# A minibinder for a hemerythrin domain-containing protein

The target is a hemerythrin domain-containing protein from a Lachnospiraceae bacterium.

Target sequence: MIVQTFSLDDLLNGDEEGVPDPLADYRKLSYREQLEDLQRKHHDRERELVSQITDLLEDSLHSKPDPRIRHFLDDFTDAGEALLTHFDKEEQIVFPLMYIHLTYDSETIKEVDALTSEHREQEKKMDSLKSRMHLFETPDWNLLRELLEELFTDLSVHISKEDDITFPNYIDLVTRK

Starting binder sequence: MTEEERAFRKAGLRIIKKYYMMYKAQGGPGANAKVPLYERLFERVYRAKFLTDEEVDEILNEN

The two are predicted to dock like this:
């Protein structure tokens, strides 16, 4: 683990010379490239992580039943299903509409706003799961912990890309007169 | 509209058509409930006029 010391000047500059902006390269992508990045780098990987994590937890429970792990898996399954449903809505409906409607359309804007609201629910579910990571502190759980931490980190970056860049830029583009 | 923008809009319509055809072929209560949502999306695409009616027809009628 690398510990980095920050200064206020580093935060205020937010460029390649200071504290890295992890989204700087994403901001430079065209609108189309942003939507492709979200699907390939985040949706695809997060689907894989949800599947891998579920399989590990199920395998463990078949071997050593444990009510605390069962409860975690039930909550993880609920969160994963909501997340995958959210990705399906984005890929099948909203992103294609954002490809087509490059001017004002109130229905598409409402759909984008609804996706943003769903991000708050996803964050709440992930925070709840994060609060129970102490269940997985022994070395037998090293792979599971790594996958969960990757999922939590990737989802955070993923939501930031959508909330702070792609969705606001789309809204600004189609509402400008 | 640039040729790139036109191709981009056509790609979006093809994605919508792909999922429409998937649910229509799948059948069953869950999939059947989604089909009207896609039919309404096609109506929105025609109404928006970002592609000509001929272009929309051509894509929707592809094999």
């Amino acid at each position: 683990m690398i510990v980095q010391t920050f200064s206020l000047d580093d935060l205020l500059n937010g460029d390649e010379e200071g504290v890295p902006d992890p989204l700087a390269d994403y901001r430079k992508l065209s609108y189309r490239e942003q939507l492709e990045d979200l699907q390939r780098k985040h949706h695809d990987r997060e689907r894989e992580l949800v599947s891998q994590i579920t399989d590990l937890l199920e395998d463990s429970l078949h071997s050593k039943p444990d009510p605390r792990i069962r409860h975690f898996l039930d909550d993880f399954t609920d969160a994963g299903e909501a997340l995958l449903t959210h990705f399906d809505k984005e890929e099948q409906i909203v992103f294609p509409l954002m490809y087509i409607h490059l001017t004002y359309d109130s229905e598409t804007i409402k759909e984008v706003d609804a996706l943003t609201s769903e991000h708050r629910e996803q964050e709440k579910k992930m925070d709840s799961l994060k609060s129970r990571m102490h269940l997985f502190e022994t070395p037998d759980w090293n792979l599971l912990r790594e996958l969960l931490e990757e999922l939590f980190t990737d989802l955070s970056v993923h939501i930031s890309k959508e909330d702070d860049i792609t969705f606001p830029n789309y809204i600004d583009l189609v509402t400008r007169k | 509209m640039t040729e790139e923008e036109r191709a981009f809009r056509k790609a979006g319509l093809r994605i919508i058509k792909k999922y429409y055809m998937m649910y229509k072929a799948q059948g069953g209560p869950g999939a059947n409930a989604k089909v009207p949502l896609y039919e309404r999306l096609f109506e929105r695409v025609y109404r928006a006029k970002f592609l000509t009616d001929e272009e929309v027809d051509e894509i929707l009628n592809e094999n």

All structures and effects on binding described here are computed predictions, plausible perhaps, but not measured.

## The binder's helix 2 and adjoining loop

The first mutant carries F50H, in the loop after binder helix 2, and is predicted to improve binding. Phe50 rests against target His101 and Thr103. Histidine keeps these neighbors, adds a hydrogen bond to Thr103 and also touches target Ile100, while binder Leu37 gains contact with target Ile93. A smaller ring that can hydrogen-bond may suit this partly polar site better than a phenyl group. The mutant becomes the template, the best design so far, on which the next mutation is made.

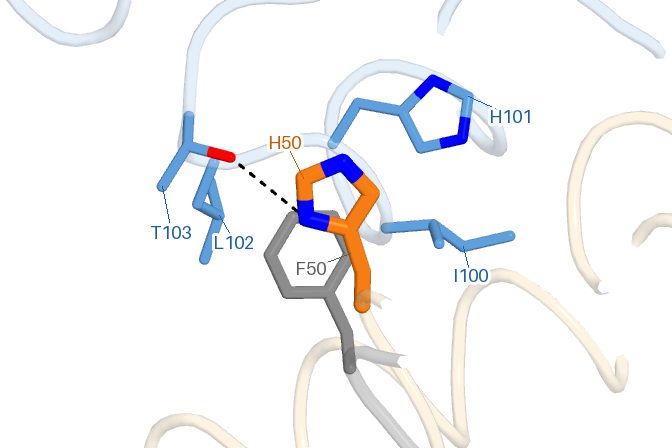
F50H, with the old side chain in gray, the new one in orange, and target Ile100, His101, Leu102 and Thr103 in blue. Here and below, any dashes link polar atoms that lie close in one sampled model; the text goes by what most predictions agree on, which may be fewer bonds.

Y38F, in helix 2, is predicted to be severely damaging. In the template, Tyr38 forms a hydrogen bond with target Gln92, whereas the mutant cannot be placed on the target with confidence. Phenylalanine differs from tyrosine only in lacking the hydroxyl, which suggests that this group helps to position the binder.

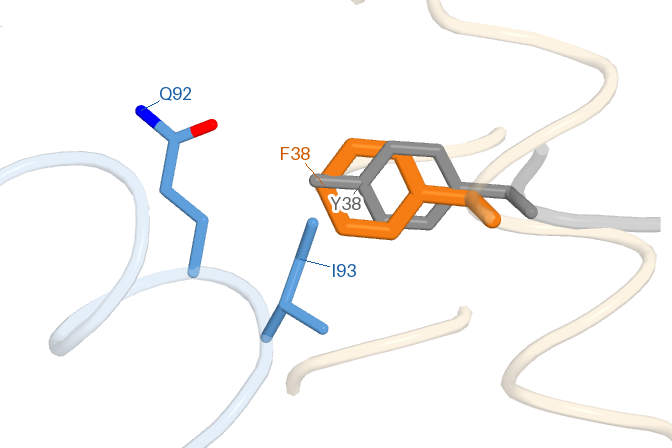
Y38F superimposed on the template's pose, beside target Gln92 and Ile93.

Y38W puts a larger ring at the same position and is also strongly disfavored by the calculation. No reliable binding mode emerges. Tryptophan can donate a hydrogen bond, but from a different place on a broader ring, so it probably cannot reproduce the link to target Gln92. Aromatic character alone appears insufficient here.

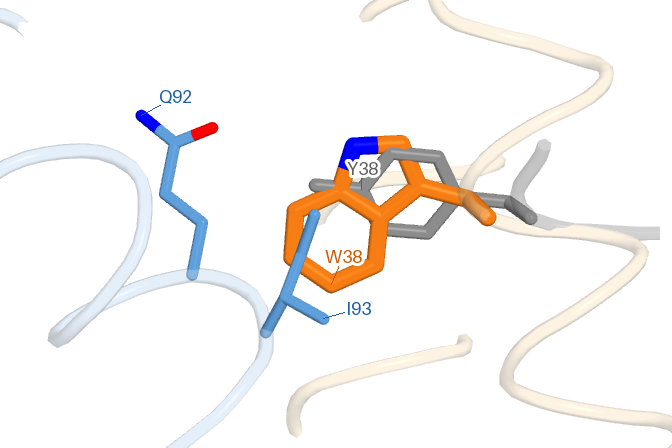
Y38W laid onto the template's pose, with target Gln92 and Ile93.

With R44Y, farther along helix 2, the modelled interface deteriorates sharply. Arg44 forms salt bridges with target Asp105, Glu107 and Glu111 and a hydrogen bond with target Thr108. The mutant has no dependable pose to inspect, but a rigid, neutral tyrosine is presumably a poor substitute for a flexible, positive side chain among these carboxylates.

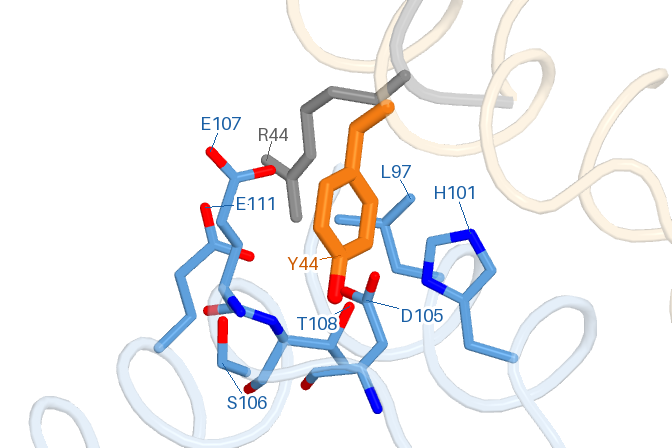
R44Y overlaid on the template's pose, near target Asp105, Glu107, Thr108 and Glu111.

## The packing faces of both helices

A11F, in helix 1, is predicted to be advantageous. Ala11 only grazes target Tyr99, whereas phenylalanine is long enough to lie against it. Elsewhere, binder Arg47 gains a salt bridge with target Glu107, and binder Leu37 loses its contact with target Ile93. The likely benefit is that the new ring covers nonpolar surface that a methyl group leaves exposed. Phe11 joins His50 in the template.

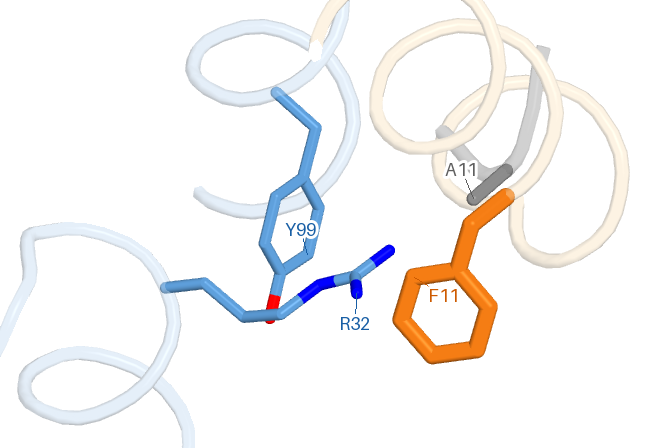
A11F beside target Arg32 and Tyr99.

The helix 2 mutant L41A is inferior by the score. Leu41 spans target Ile93 and Leu97, but alanine reaches only Ile93, and binder Ala48 also parts from target His101. New contacts appear, from binder Arg9 to the backbone of target Ile100 and from binder Tyr38 to target Gln92, yet they apparently do not make up for the lost hydrophobic packing. The template keeps Leu41.

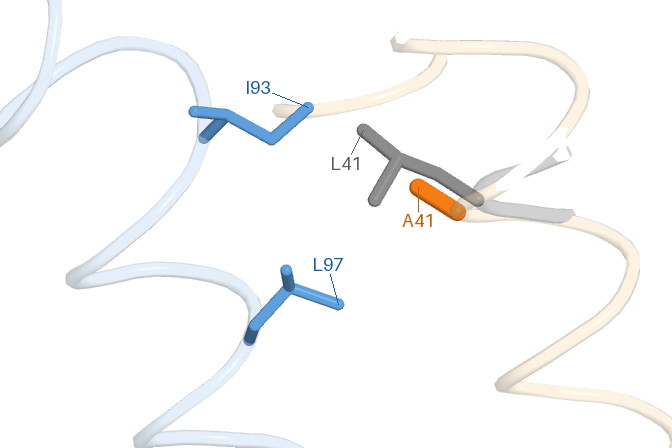
L41A facing target Ile93 and Leu97.

Y19F removes a hydroxyl from helix 1 and is predicted to impair binding. Tyr19 lies against target Gln92, but in the mutant the binder shifts and Phe19 meets target Asp105 instead. Binder Phe8 and Ile15 both come away from target Tyr99, and binder Leu41 from target Leu97. Although no hydrogen bond is modelled for Tyr19, its polar tip may favor the original alignment. Tyrosine is retained.

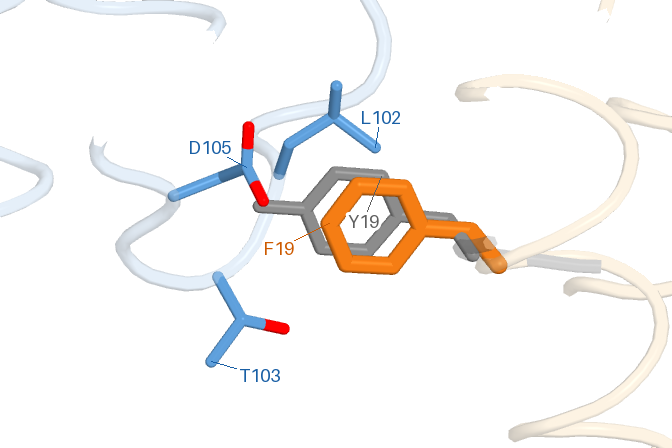
Y19F with the template binder laid onto the mutant's pose, near target Leu102, Thr103 and Asp105.

## Helix 1 along target Pro96, Tyr99 and Ile100

R9A shortens a side chain in helix 1 and is favored by the calculation. Both arginine and alanine touch target Ile100, and the other changes are losses: binder Ala48 leaves target His101, and binder His50 leaves target Ile100. The contacts therefore do not explain the result. Alanine's strong preference for helices may contribute, as may the removal of a flexible chain that is costly to immobilize. The template now contains Ala9, Phe11 and His50.

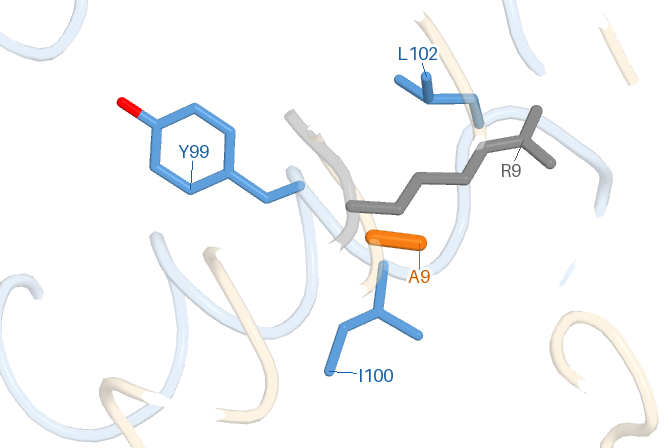
R9A next to target Tyr99, Ile100 and Leu102.

At the same position, A9L proves far inferior by the score. Ala9 sits directly against target Ile100, and with leucine there the binder's placement becomes uncertain. Length alone is an unlikely cause, since earlier templates accommodate arginine. Leucine branches closer to the backbone, however, and may crowd a spot from which arginine can bend away. Ala9 stays.

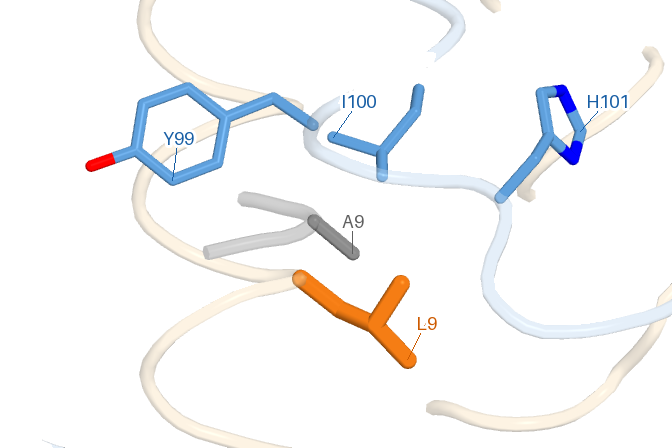
A9L with target Tyr99, Ile100 and His101.

I16L exchanges one isomer for another in helix 1 and, on this template, is predicted to impair binding greatly. Ile16 contacts target Pro96 and Leu97, while the mutant yields no convincing complex. Size and hydrophobicity are essentially unchanged, and the contacts offer no clear cause. Moving the branch point may disturb the fit in this particular sequence background. The template is unchanged.

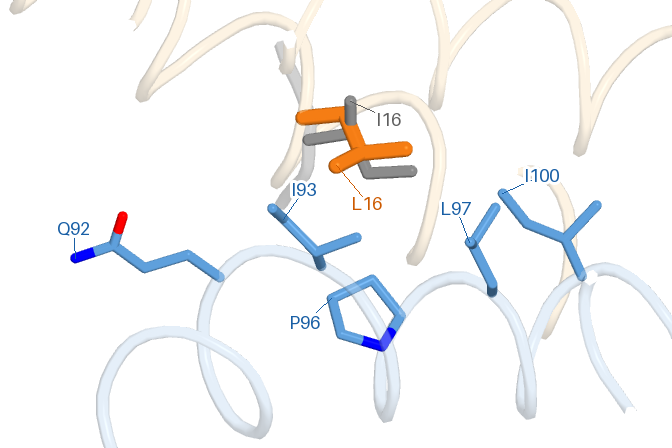
I16L superimposed on the template's pose, near target Ile93, Pro96, Leu97 and Ile100.

F8Y adds a hydroxyl to a ring in helix 1, and the calculation strongly disfavors it. Phe8 nestles among target Arg32, Tyr99 and Leu102. Because the mutant cannot be positioned reliably, the cause can only be inferred: the hydroxyl may lack room, or it may have to shed water without finding a hydrogen-bond partner. Phe8 is kept.

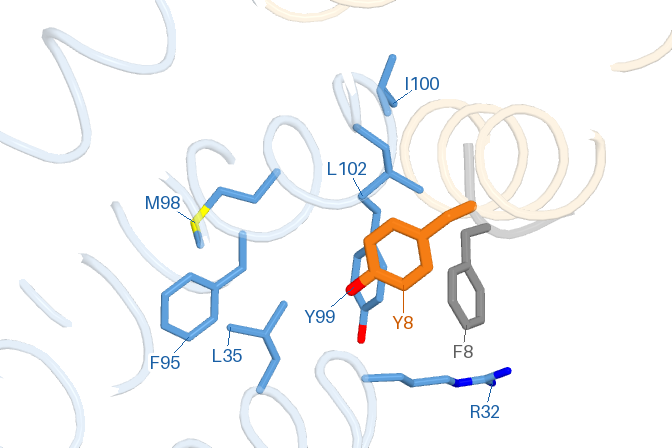
F8Y laid onto the template's pose, among target residues including Arg32, Tyr99 and Leu102.

## Helix 2 and the loop, around the target's acidic patch

R44Y, now made on the template containing Ala9 and Phe11, is again predicted to be severely damaging. Here Arg44 pairs with target Glu107 and Glu111, and its replacement once more leaves the binding mode unresolved. The same result in two backgrounds strengthens the inference that these salt bridges anchor helix 2.

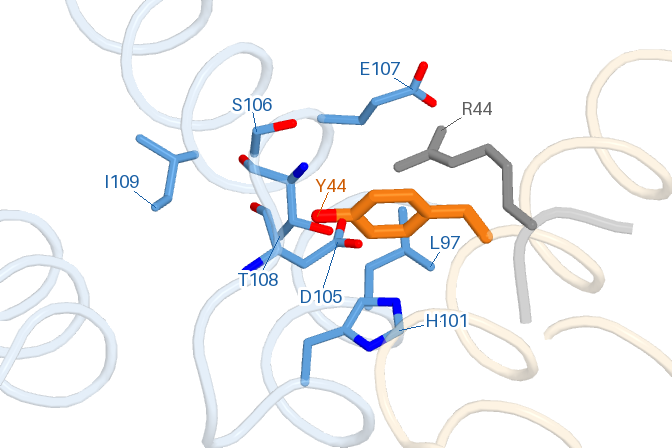
R44Y overlaid on the template's pose, with target Leu97, His101, Asp105, Glu107 and Thr108.

R44K conserves the positive charge, and this mutant too is far inferior by the score. No trustworthy pose shows whether lysine reaches target Glu107 or Glu111. Lysine is shorter and ends in a compact amino group, whereas arginine's broad guanidinium group can engage neighboring carboxylates together. The patch seems to require that geometry as well as the charge, and Arg44 remains.

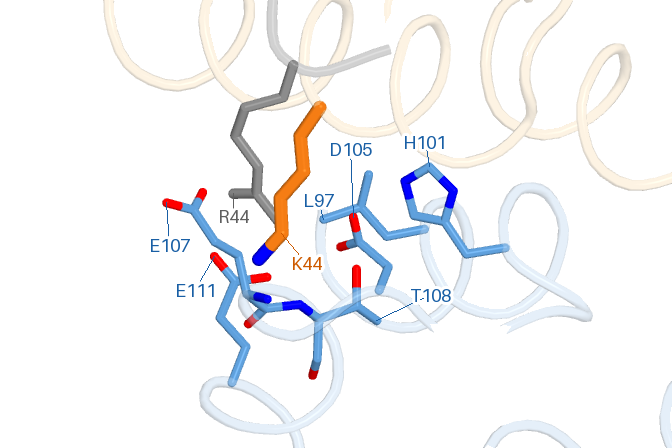
R44K superimposed on the template's pose, near target Asp105, Glu107, Thr108 and Glu111.

When H50F restores the starting residue in the loop, the modelled interface deteriorates. In this template His50 both touches and hydrogen-bonds to target His101 and Thr103. Phenylalanine can form no such bonds and keeps only the packing against Thr103. The result agrees with the first mutant, suggesting again that a bulky phenyl ring fits this site less well.

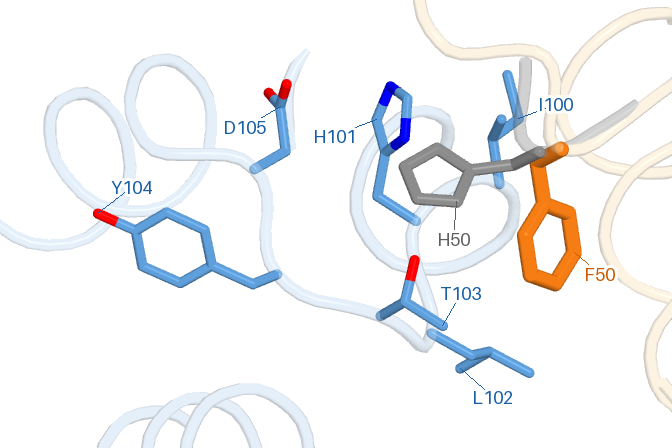
H50F beside the target segment from Ile100 to Asp105.

L41W, in helix 2, is predicted to be highly damaging. Leucine fits against target Ile93 and Leu97, but with tryptophan the binder finds no well-defined position, probably because the indole ring is too large for the space. Taken with L41A, this suggests that the site prefers a hydrophobic side chain of intermediate size. Leu41 is retained.

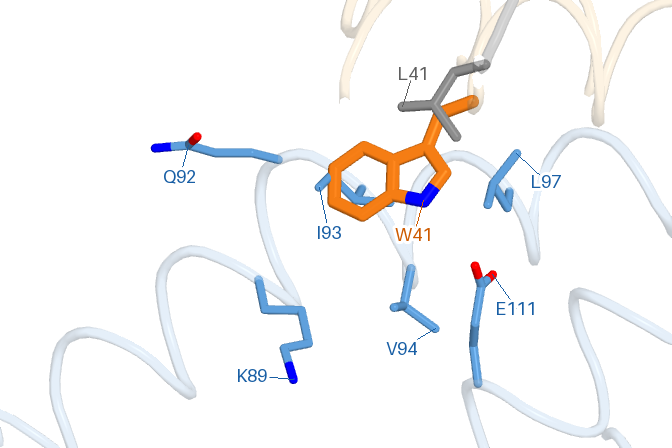
L41W laid onto the template's pose, near target Gln92, Ile93, Val94 and Leu97.

The loop mutant H50V is superior by the score. Valine gives up histidine's hydrogen bonds to target His101 and Thr103 and settles against target Ile100 instead, so those bonds appear dispensable. A compact aliphatic group is a natural partner for isoleucine and has no polar atoms to strip of water. Across phenylalanine, histidine and valine, the predictions improve as the side chain shrinks. Val50 enters the template.

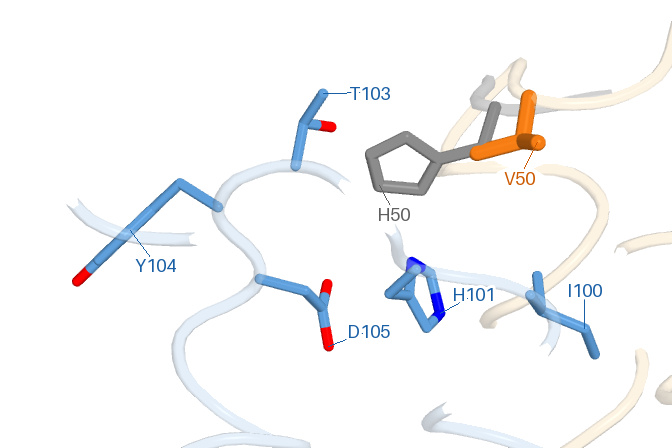
H50V with target Ile100, His101, Thr103, Tyr104 and Asp105.

## The middle of helix 1

I16L, made this time on the template containing Val50, is predicted to improve binding. Ile16 touches target Pro96 and Leu97, while Leu16 touches only Pro96. Binder Tyr38 also moves its hydrogen bond from the side chain of target Gln92 to that residue's backbone. These changes do not clearly account for the gain.

The same mutation is strongly disfavored with His50, and the two templates differ only at that position. Valine may let the binder settle in a way that accommodates leucine, although the reversal could also reflect uncertainty in the calculation. Leu16 is carried forward.

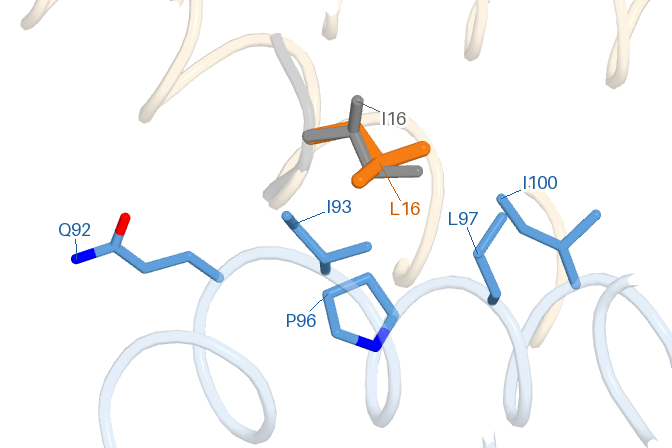
I16L beside target Gln92, Ile93, Pro96, Leu97 and Ile100.

## The whole interface

The best design overall combines R9A, A11F, I16L and F50V. It is far superior to the starting binder by the score, and its interface is predicted with confidence.

Final binder sequence: MTEEERAFAKFGLRILKKYYMMYKAQGGPGANAKVPLYERLFERVYRAKVLTDEEVDEILNEN

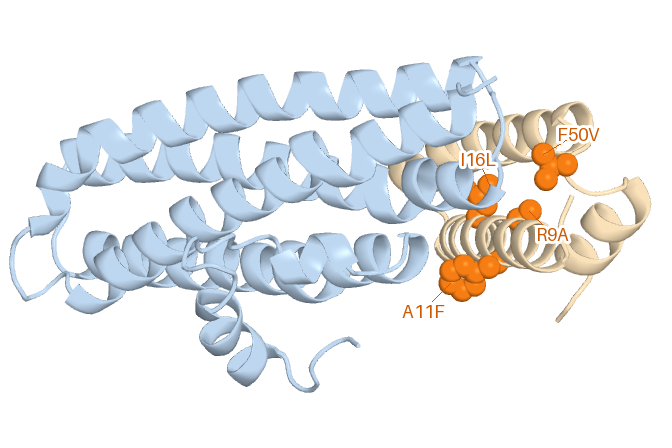
The final complex, with the target in pale blue, the binder in pale orange, and the side chains that differ from the start as orange spheres.

The predictions favor a binder that covers the target's hydrophobic strip of Ile93, Pro96, Leu97, Tyr99 and Ile100 with closely fitted side chains. On binder helix 1, Phe8 and Phe11 lay nonpolar rings against target Arg32 and Tyr99, a small Ala9 meets target Ile100, and the aliphatic Ile15 and Leu16 cover target Pro96. On helix 2, Leu37 and Leu41 meet target Ile93, with Leu41 extending to target Leu97. At loop position 50, compact valine is preferred to either ring, although it is not among the main contacts of the final complex.

Polar anchors flank this strip. Target Gln92 is met by binder Tyr19, Tyr23 and Tyr38, and the calculation favors keeping the hydroxyl at both positions tested, 19 and 38. The acidic patch of target Asp105, Glu107 and Glu111 favors arginine at binder position 44 over both lysine and tyrosine.

The predictions argue against altering these anchors, and against tyrosine at binder position 8, leucine at 9, and alanine or tryptophan at 41. They also caution against assuming that a conservative mutation is harmless or that its effect is fixed: at position 16, leucine is favored alongside Val50 and strongly disfavored alongside His50.